Residue replacements in a minibinder against a deazaflavin-dependent oxidoreductase

The target is a nitroreductase-family, deazaflavin-dependent oxidoreductase from Actinomycetes, possibly a single domain of the protein.

Target sequence: MPDEVWVYDQARLVEAATESGTTESIAVEYDGTRAQMVILTTRGAKTGRYRKTPVIRVEHEGRYAAVASKGGAPTNPAWYHNLLAHPEVEVWDGTEHRPYRARRTTDAERQEWWDRAVQAWPSYDDYRTKTDRIIPVLLLEPVV

The starting design is a helical, 63-residue minibinder: MSKETLKALINIAEFIMDELLSYLEKNGDKYDGDAQFIVFMLYQIFYDILDELENQLEEVENQ

This is the structural model for those sequences.
């Protein structure tokens, strides 16, 4: 019954982002800066399977940016492609979780949200210099 | 790669990712922040590995 194991794990992933029920304790610190994280529940582009990923919390007026930096790696992270294929995403921020919809930013929006991202995590500017790709910024908008 | 091997590697990767996320949750208020960054980066690497393994399993199962 290997498929039962897969179903159980997927249901658990959708049901809770963390064991404690909050993302408040999830943060990252590097080079003297600290950033809070949120957890995205993404779906695999080919498989449709749910998977969690922590990302740096970049929030403004109820919307979030998901910055696909992968530390300046030359290719985009898999979750970026997964969000483009399946834009319905749940965002856990603290004890709250809600459905969001991901979309690409326009050029003006990307610059605005990139600036907010650097305020939250200054290392993004370093990552930008390490790669020739334009690091994508996806905007997560609440589903009302 | 055989279905059985793919499933075994997926289970290993999922276990590692669960442990990495548990570490971040339990140690987020510690001031040894380089460890948290390393764990976060490892999580991202295993996310990509697990995504690829699951894509390969899907291909084997569905042609």

The target site includes a basic stretch (Lys46, Arg49, Arg51 and Lys52), a surface formed by Thr53, Pro54, Ala78 and Trp79, and nonpolar side chains at Ile26, Val28, Tyr30 and Trp121. All structures and binding outcomes here are computed predictions, and none has been measured. Each variant is made from and compared with the running best, and its replacements are always in the binder.

The variant p.Leu21Trp/p.Lys26Ala/p.Asp48Arg/p.Glu59Asp is predicted to be very harmful, with no reliable pose. Binder Asp48 originally forms a salt bridge with target Lys70, so arginine there may turn attraction into repulsion. Tryptophan also adds considerable bulk at binder position 21, and the effects cannot be separated.

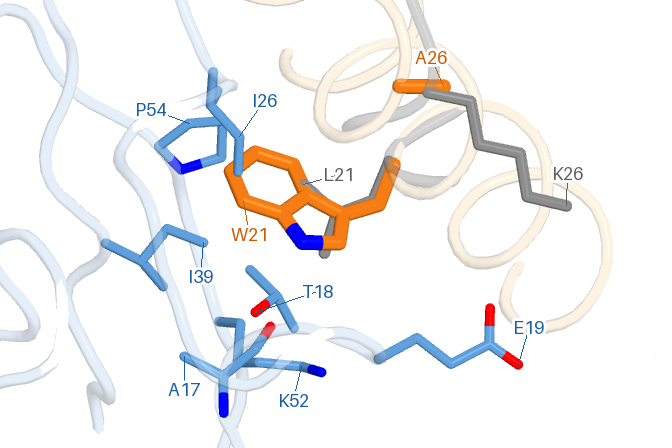
p.Leu21Trp/p.Lys26Ala overlaid on the earlier pose near target Glu19, Ile26 and Ile39, with old side chains gray, new ones orange and target residues blue. Each close-up shows one of several predicted models, with close polar atoms joined by dashes; the text counts only contacts that most of the models share.

For p.Ile10Thr/p.Glu14Lys/p.Asp48Glu/p.Asp51Thr, the prediction is also severe harm, and the complex cannot be modelled confidently. Lysine removes the charge that pairs binder Glu14 with target Arg49. The two aspartate replacements alter the reach of side chains bonded to target Lys70 and Asn82, which may add to the loss.

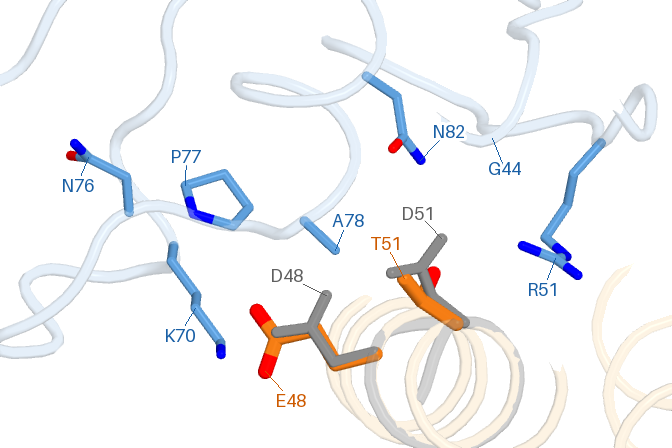
p.Asp48Glu/p.Asp51Thr overlaid on the earlier pose near target Lys70, Ala78 and Asn82.

The combination p.Glu25Leu/p.Asp34Glu/p.Ala35Lys/p.Tyr47Phe is predicted to be helpful and becomes the running best. Binder Leu25 trades several hydrogen bonds and an unfavorable approach to target Glu19 for nonpolar contact with target Ile26 and Trp92. Binder Phe47 gives up tyrosine's hydrogen bonds to target Thr42 and Asn82 but still rests against target Arg51, Thr53, Ala78 and Trp79. Binder Glu34 meets target Glu29 despite their like charges, while binder Lys35 makes no lasting contact. Better nonpolar matching plausibly explains the gain, though no replacement is isolated.

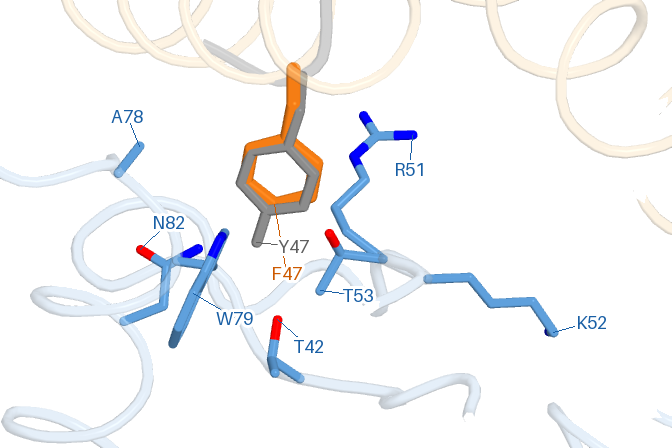
p.Tyr47Phe with target Thr42, Arg51, Thr53, Ala78, Trp79 and Asn82.

With p.Leu21Asn/p.Leu24Ala/p.Lys30Arg/p.Phe47Tyr, the predicted effect is very harmful and no dependable pose emerges. The starting design accommodates Tyr47, so suspicion falls more on the two binder leucines, which lie against target Lys52 and near target Ile26 and may also support the binder's fold.

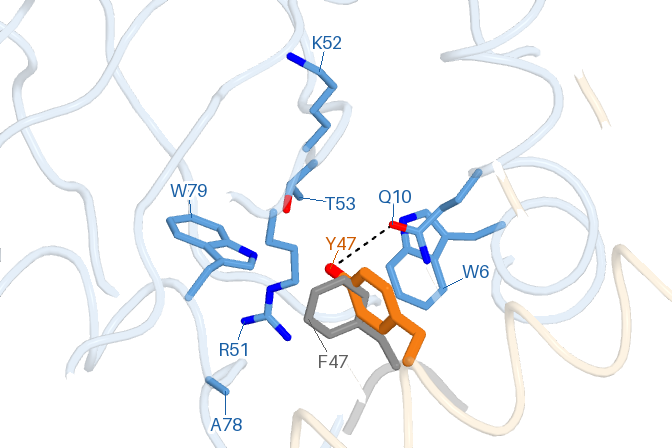
p.Phe47Tyr with target Arg51, Lys52, Thr53, Ala78 and Trp79.

The variant p.Phe37Val/p.Tyr43His/p.Phe47Ile/p.Glu59Lys is predicted to be highly harmful, leaving its placement uncertain. In the running best, binder Phe37 covers target Val28, Tyr30 and Trp121, while binder Tyr43 and Phe47 lie along target Arg51 to Pro54. Shrinking these aromatic side chains together probably removes too much contact surface.

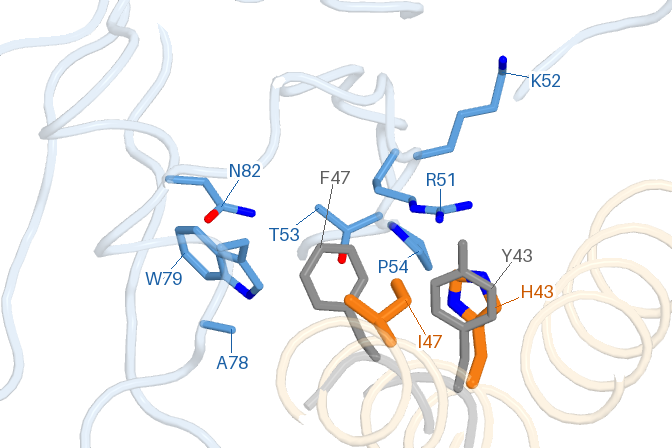
p.Phe47Ile/p.Tyr43His overlaid on the earlier pose near target Lys52, Thr53, Pro54 and Trp79.

The pair p.Glu19Arg/p.Glu54Asp is predicted to be helpful, and both replacements are carried forward. Binder Asp54 keeps glutamate's salt bridges to target Arg49 and Arg51 and now also nestles against Arg49, while binder Asp51 regains a hydrogen bond to target Asn82. The shorter acid may seat the helix better. Binder position 19 has no persistent target contact either way, but an indirect contribution remains possible.

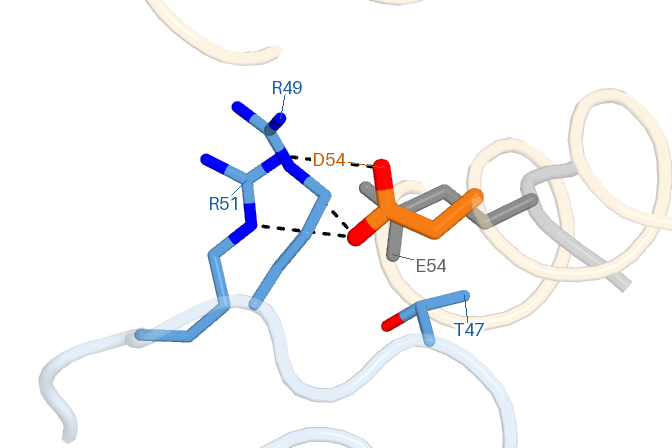
p.Glu54Asp with target Thr47, Arg49 and Arg51.

A large harmful effect is predicted for p.Glu14Leu/p.Tyr43Glu. Binder position 14 loses its salt bridge to target Arg51, and binder position 43 loses its contact with target Lys52 to Pro54, including a hydrogen bond to the Lys52 backbone. The binder shifts, bringing the new side chains to target Trp6, Ala11 and Arg12, which suggests that the old contacts help fix its position.

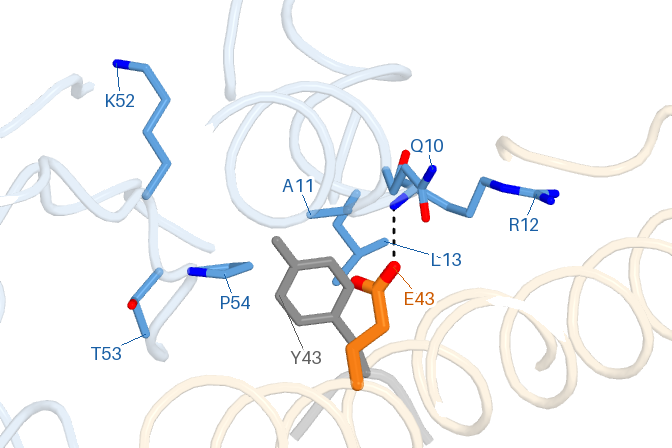
p.Tyr43Glu with target Ala11, Arg12, Lys52, Thr53 and Pro54.

The variant p.Asp29Tyr/p.Gln36Ser/p.Phe47Trp/p.Asn55Trp is predicted to be strongly harmful. Binder Trp47 keeps most of phenylalanine's neighbors, binder Trp55 still meets target Lys46, and binder Tyr29 gains a hydrogen bond to target Arg34. Binder Ser36 only grazes target Val28, which glutamine contacts fully, and some packing is lost elsewhere. These contacts do not readily explain so large a decline.

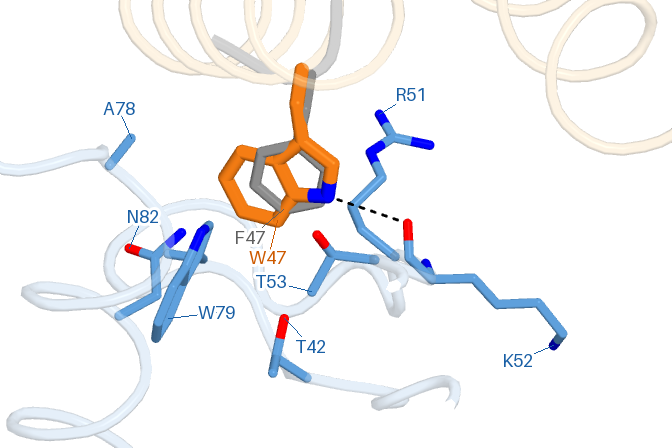
p.Phe47Trp with target Arg51, Lys52, Thr53, Ala78 and Trp79.

The set p.Asp29Asn/p.Phe40Ala/p.Asn55Asp/p.Glu58Phe is predicted to be helpful and is adopted as the running best. Binder Phe58 extends glutamate's contact with target Thr47 to target Lys46, beside which binder Asp55 places a complementary charge and binder Glu59 regains a salt bridge. Binder Ala40 still touches target Met37 but no longer reaches target Pro54, and binder Asn29 has no stable contact. A better fit around the target's Lys46 loop may be responsible, although the credit cannot be divided.

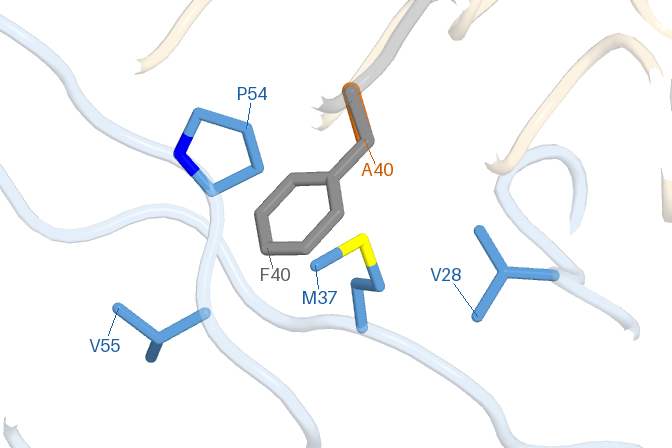
p.Phe40Ala with target Val28, Met37 and Pro54.

The prediction for p.Ile10His/p.Leu21Asn/p.Gln36Thr/p.Asp54Leu is very harmful, without a credible pose. Leucine cannot reproduce the salt bridges from binder Asp54 to target Arg49 and Arg51. The variant also puts a polar group where binder Leu21 meets target Ile39 and shortens binder Gln36, which reaches the backbone of target Ser25. Any of these could contribute.

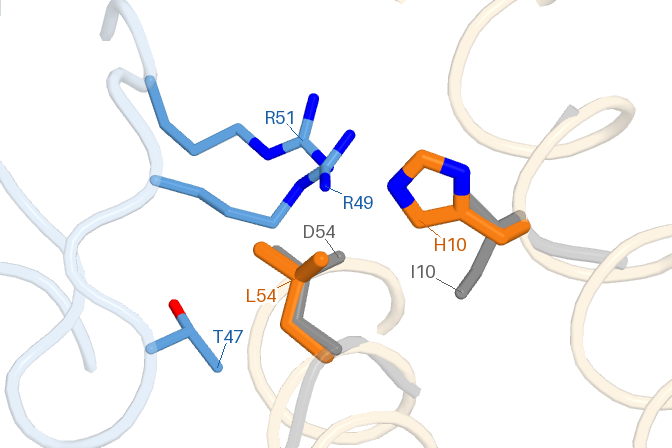
p.Asp54Leu/p.Ile10His overlaid on the earlier pose near target Thr47, Arg49 and Arg51.

Combining p.Leu24Phe/p.Leu25Phe/p.Tyr43Arg/p.Gln44Asn is predicted to be severely harmful, and no pose is well supported. Phenylalanines may crowd target Ile26, where both binder leucines fit. Arginine brings positive charge toward target Lys52, and asparagine may be too short to keep the hydrogen bond from binder Gln44 to target Trp79.

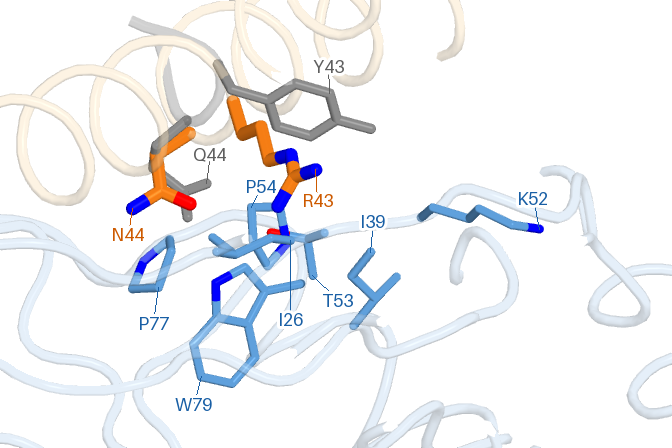
p.Tyr43Arg/p.Gln44Asn overlaid on the earlier pose near target Lys52, Pro54 and Trp79.

The variant p.Gln44Glu/p.Asp48Glu/p.Asp55Phe/p.Glu59Ala is likewise predicted to be very harmful, with its binding mode unresolved. It removes the binder's acids beside target Lys46. It also lengthens binder Asp48, whose bonds to target Lys70 and the Ala78 backbone may depend on geometry as well as charge.

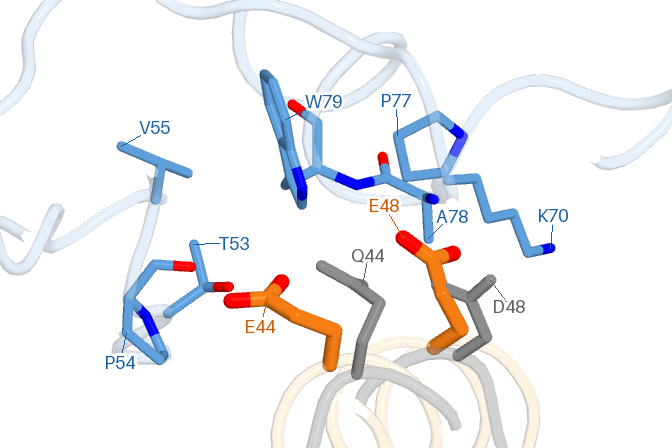
p.Gln44Glu/p.Asp48Glu overlaid on the earlier pose near target Lys70, Ala78 and Trp79.

The pair p.Phe37His/p.Asp54Tyr is predicted to be harmful. Binder His37 retains contact with target Val28, Tyr30 and Trp121, but offers them a smaller, more polar ring. Binder Tyr54 replaces the salt bridges to target Arg49 and Arg51 with packing and a hydrogen bond to Arg49. Target Arg51 also switches partners from binder Glu14 to Asp51. Weaker charge pairing and poorer nonpolar contact are both plausible causes.

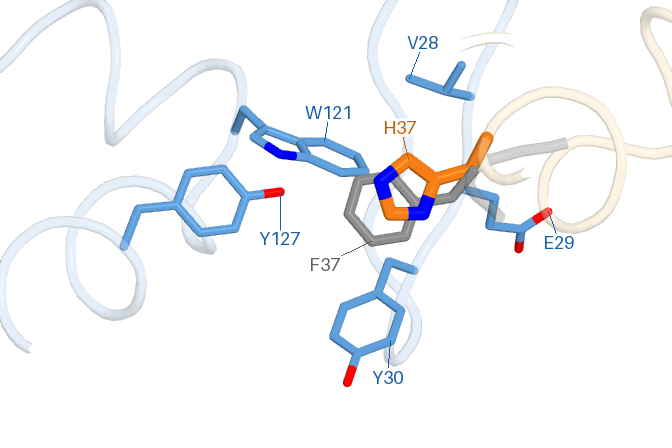
p.Phe37His with target Val28, Tyr30 and Trp121.

For p.Leu25Ser/p.Gly33Lys/p.Phe37Ile/p.Asp55Glu, a very harmful outcome is predicted, with no trustworthy pose. Serine and isoleucine reduce the surface that binder Leu25 and Phe37 present to target Trp92 and Trp121, respectively. Binder Gly33 forms a backbone hydrogen bond with target Glu29, a close approach that a side chain might obstruct.

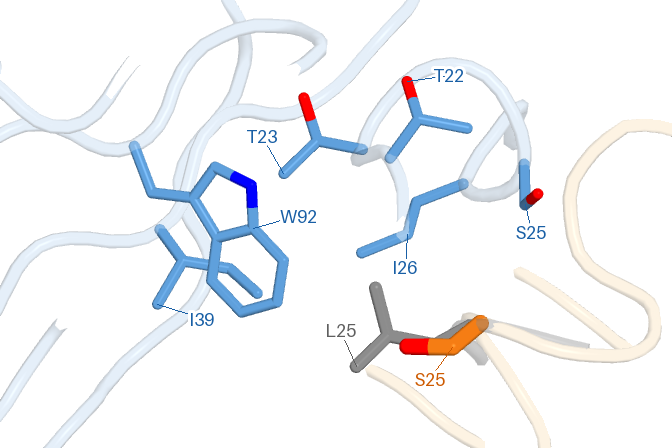
p.Leu25Ser overlaid on the earlier pose near target Ser25, Ile26 and Trp92.

The variant p.Glu14Phe/p.Leu24Tyr/p.Phe47Met/p.Glu59Asp is predicted to be markedly harmful, and the binder shifts position. Binder Phe14 lies against target Tyr8 and Asp9, abandoning glutamate's salt bridges to target Arg49 and Arg51. Binder Met47 keeps only target Thr53 among phenylalanine's partners, and binder Tyr24 loses leucine's contact with target Ile26. Binder Asp59 still pairs with target Lys46, making it a less likely cause.

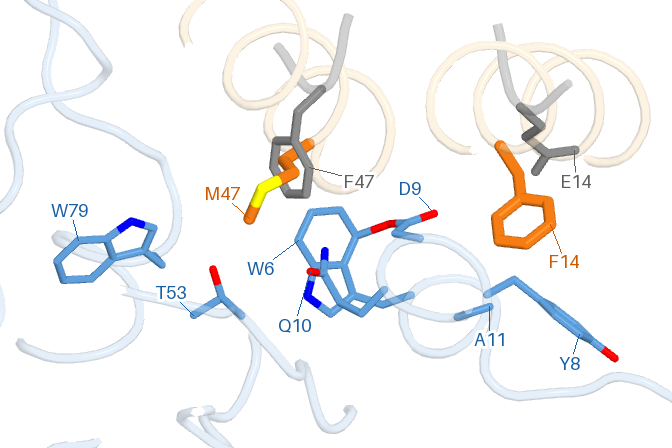
p.Phe47Met/p.Glu14Phe with target Tyr8, Asp9, Thr53 and Trp79.

Substantial harm is predicted from p.Glu34Asp/p.Tyr43Glu/p.Phe58Trp/p.Glu59Gln, for which docking remains uncertain. Binder Tyr43 again loses the ring that lies across target Lys52 to Pro54, and glutamine cannot keep the salt bridge from binder Glu59 to target Lys46. The recurrence of p.Tyr43Glu points to that position without isolating it.

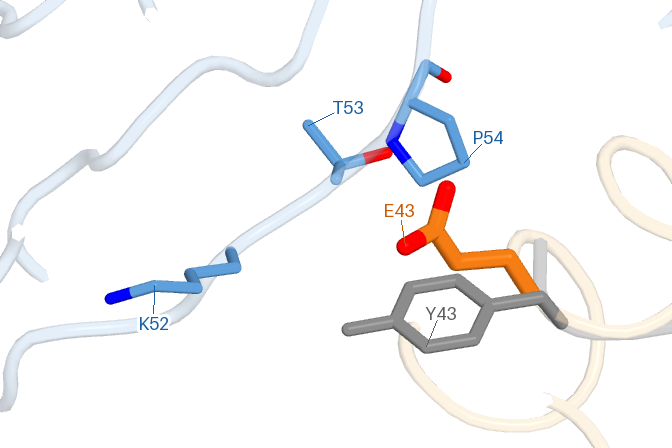
p.Tyr43Glu overlaid on the earlier pose near target Lys52, Thr53 and Pro54.

The combination p.Leu24Ile/p.Leu25Lys/p.Glu34Thr/p.Tyr43Val is predicted to be very harmful and yields no convincing complex. Lysine introduces charge where binder Leu25 meets target Ile26 and Trp92, probably a poor match. Valine lacks both the ring of binder Tyr43 and the hydroxyl available to bond with the backbone of target Lys52.

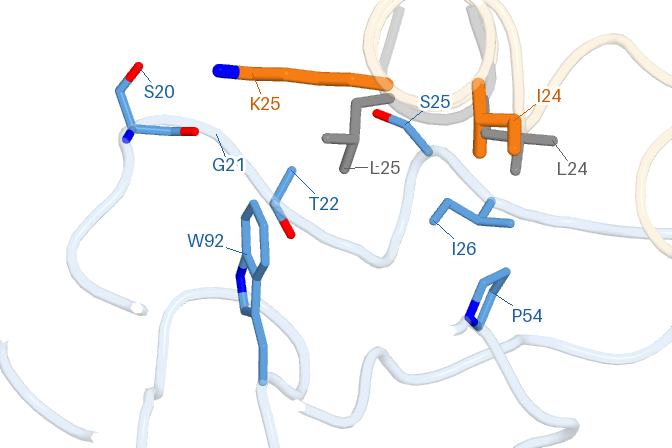
p.Leu25Lys/p.Leu24Ile overlaid on the earlier pose near target Ser25, Ile26 and Trp92.

With p.Lys30Gly/p.Phe37Arg/p.Leu50Phe/p.Asp51Glu, the prediction is severely harmful, and the pose is undetermined. Arginine places charge in the largely nonpolar patch covered by binder Phe37. Enlarging binder Leu50 and Asp51 may also disturb their respective contacts with target Arg51 and Asn82.

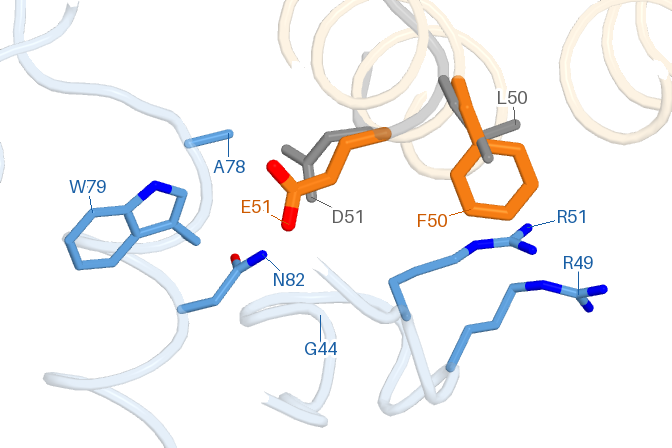
p.Asp51Glu/p.Leu50Phe overlaid on the earlier pose near target Arg51, Ala78 and Asn82.

The best design overall carries p.Glu19Arg/p.Glu25Leu/p.Asp29Asn/p.Asp34Glu/p.Ala35Lys/p.Phe40Ala/p.Tyr47Phe/p.Glu54Asp/p.Asn55Asp/p.Glu58Phe. It is predicted to be far better than the starting design, with a confidently modelled interface.

Final sequence: MSKETLKALINIAEFIMDRLLSYLLKNGNKYDGEKQFIVAMLYQIFFDILDELDDQLFEVENQ

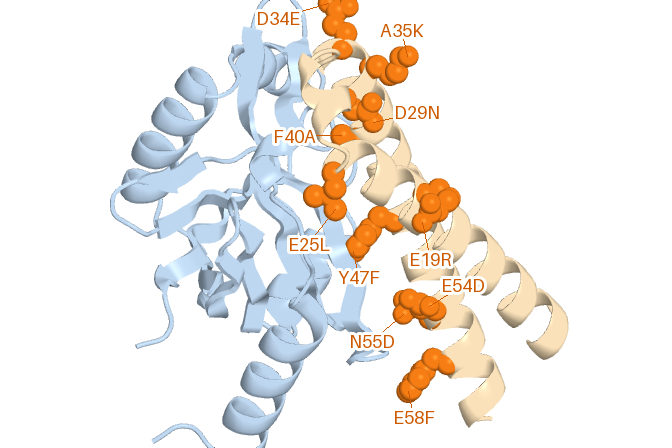
The whole final complex, with the target pale blue, the binder pale orange and side chains that differ from the start as orange spheres.

The predictions favor a binder that combines well-fitted nonpolar side chains with acids facing the target's basic residues. Binder Phe37 covers target Val28, Tyr30 and Trp121, binder Tyr43 lies across target Lys52 to Pro54, and binder Phe47 sits against target Thr53, Ala78 and Trp79. Leucines at binder positions 21, 24 and 25 suit the surface of target Ile26, Ile39 and Trp92, while binder position 40 can be small.

The favored acids are binder Glu14 and Asp54 for target Arg49 and Arg51, binder Asp48 for target Lys70, and binder Asp55 and Glu59, beside Phe58, for target Lys46. Binder Gly33, Gln44 and Asp51 supply hydrogen bonds to target Glu29, Trp79 and Asn82, respectively.

The predictions disfavor neutralizing or reversing these acids, lengthening binder Asp48 or Asp51, replacing the aromatics at binder positions 37, 43 and 47 with smaller or charged groups, and making the leucines polar or bulkier. Every variant changes several residues, so each preference for a single position remains an inference.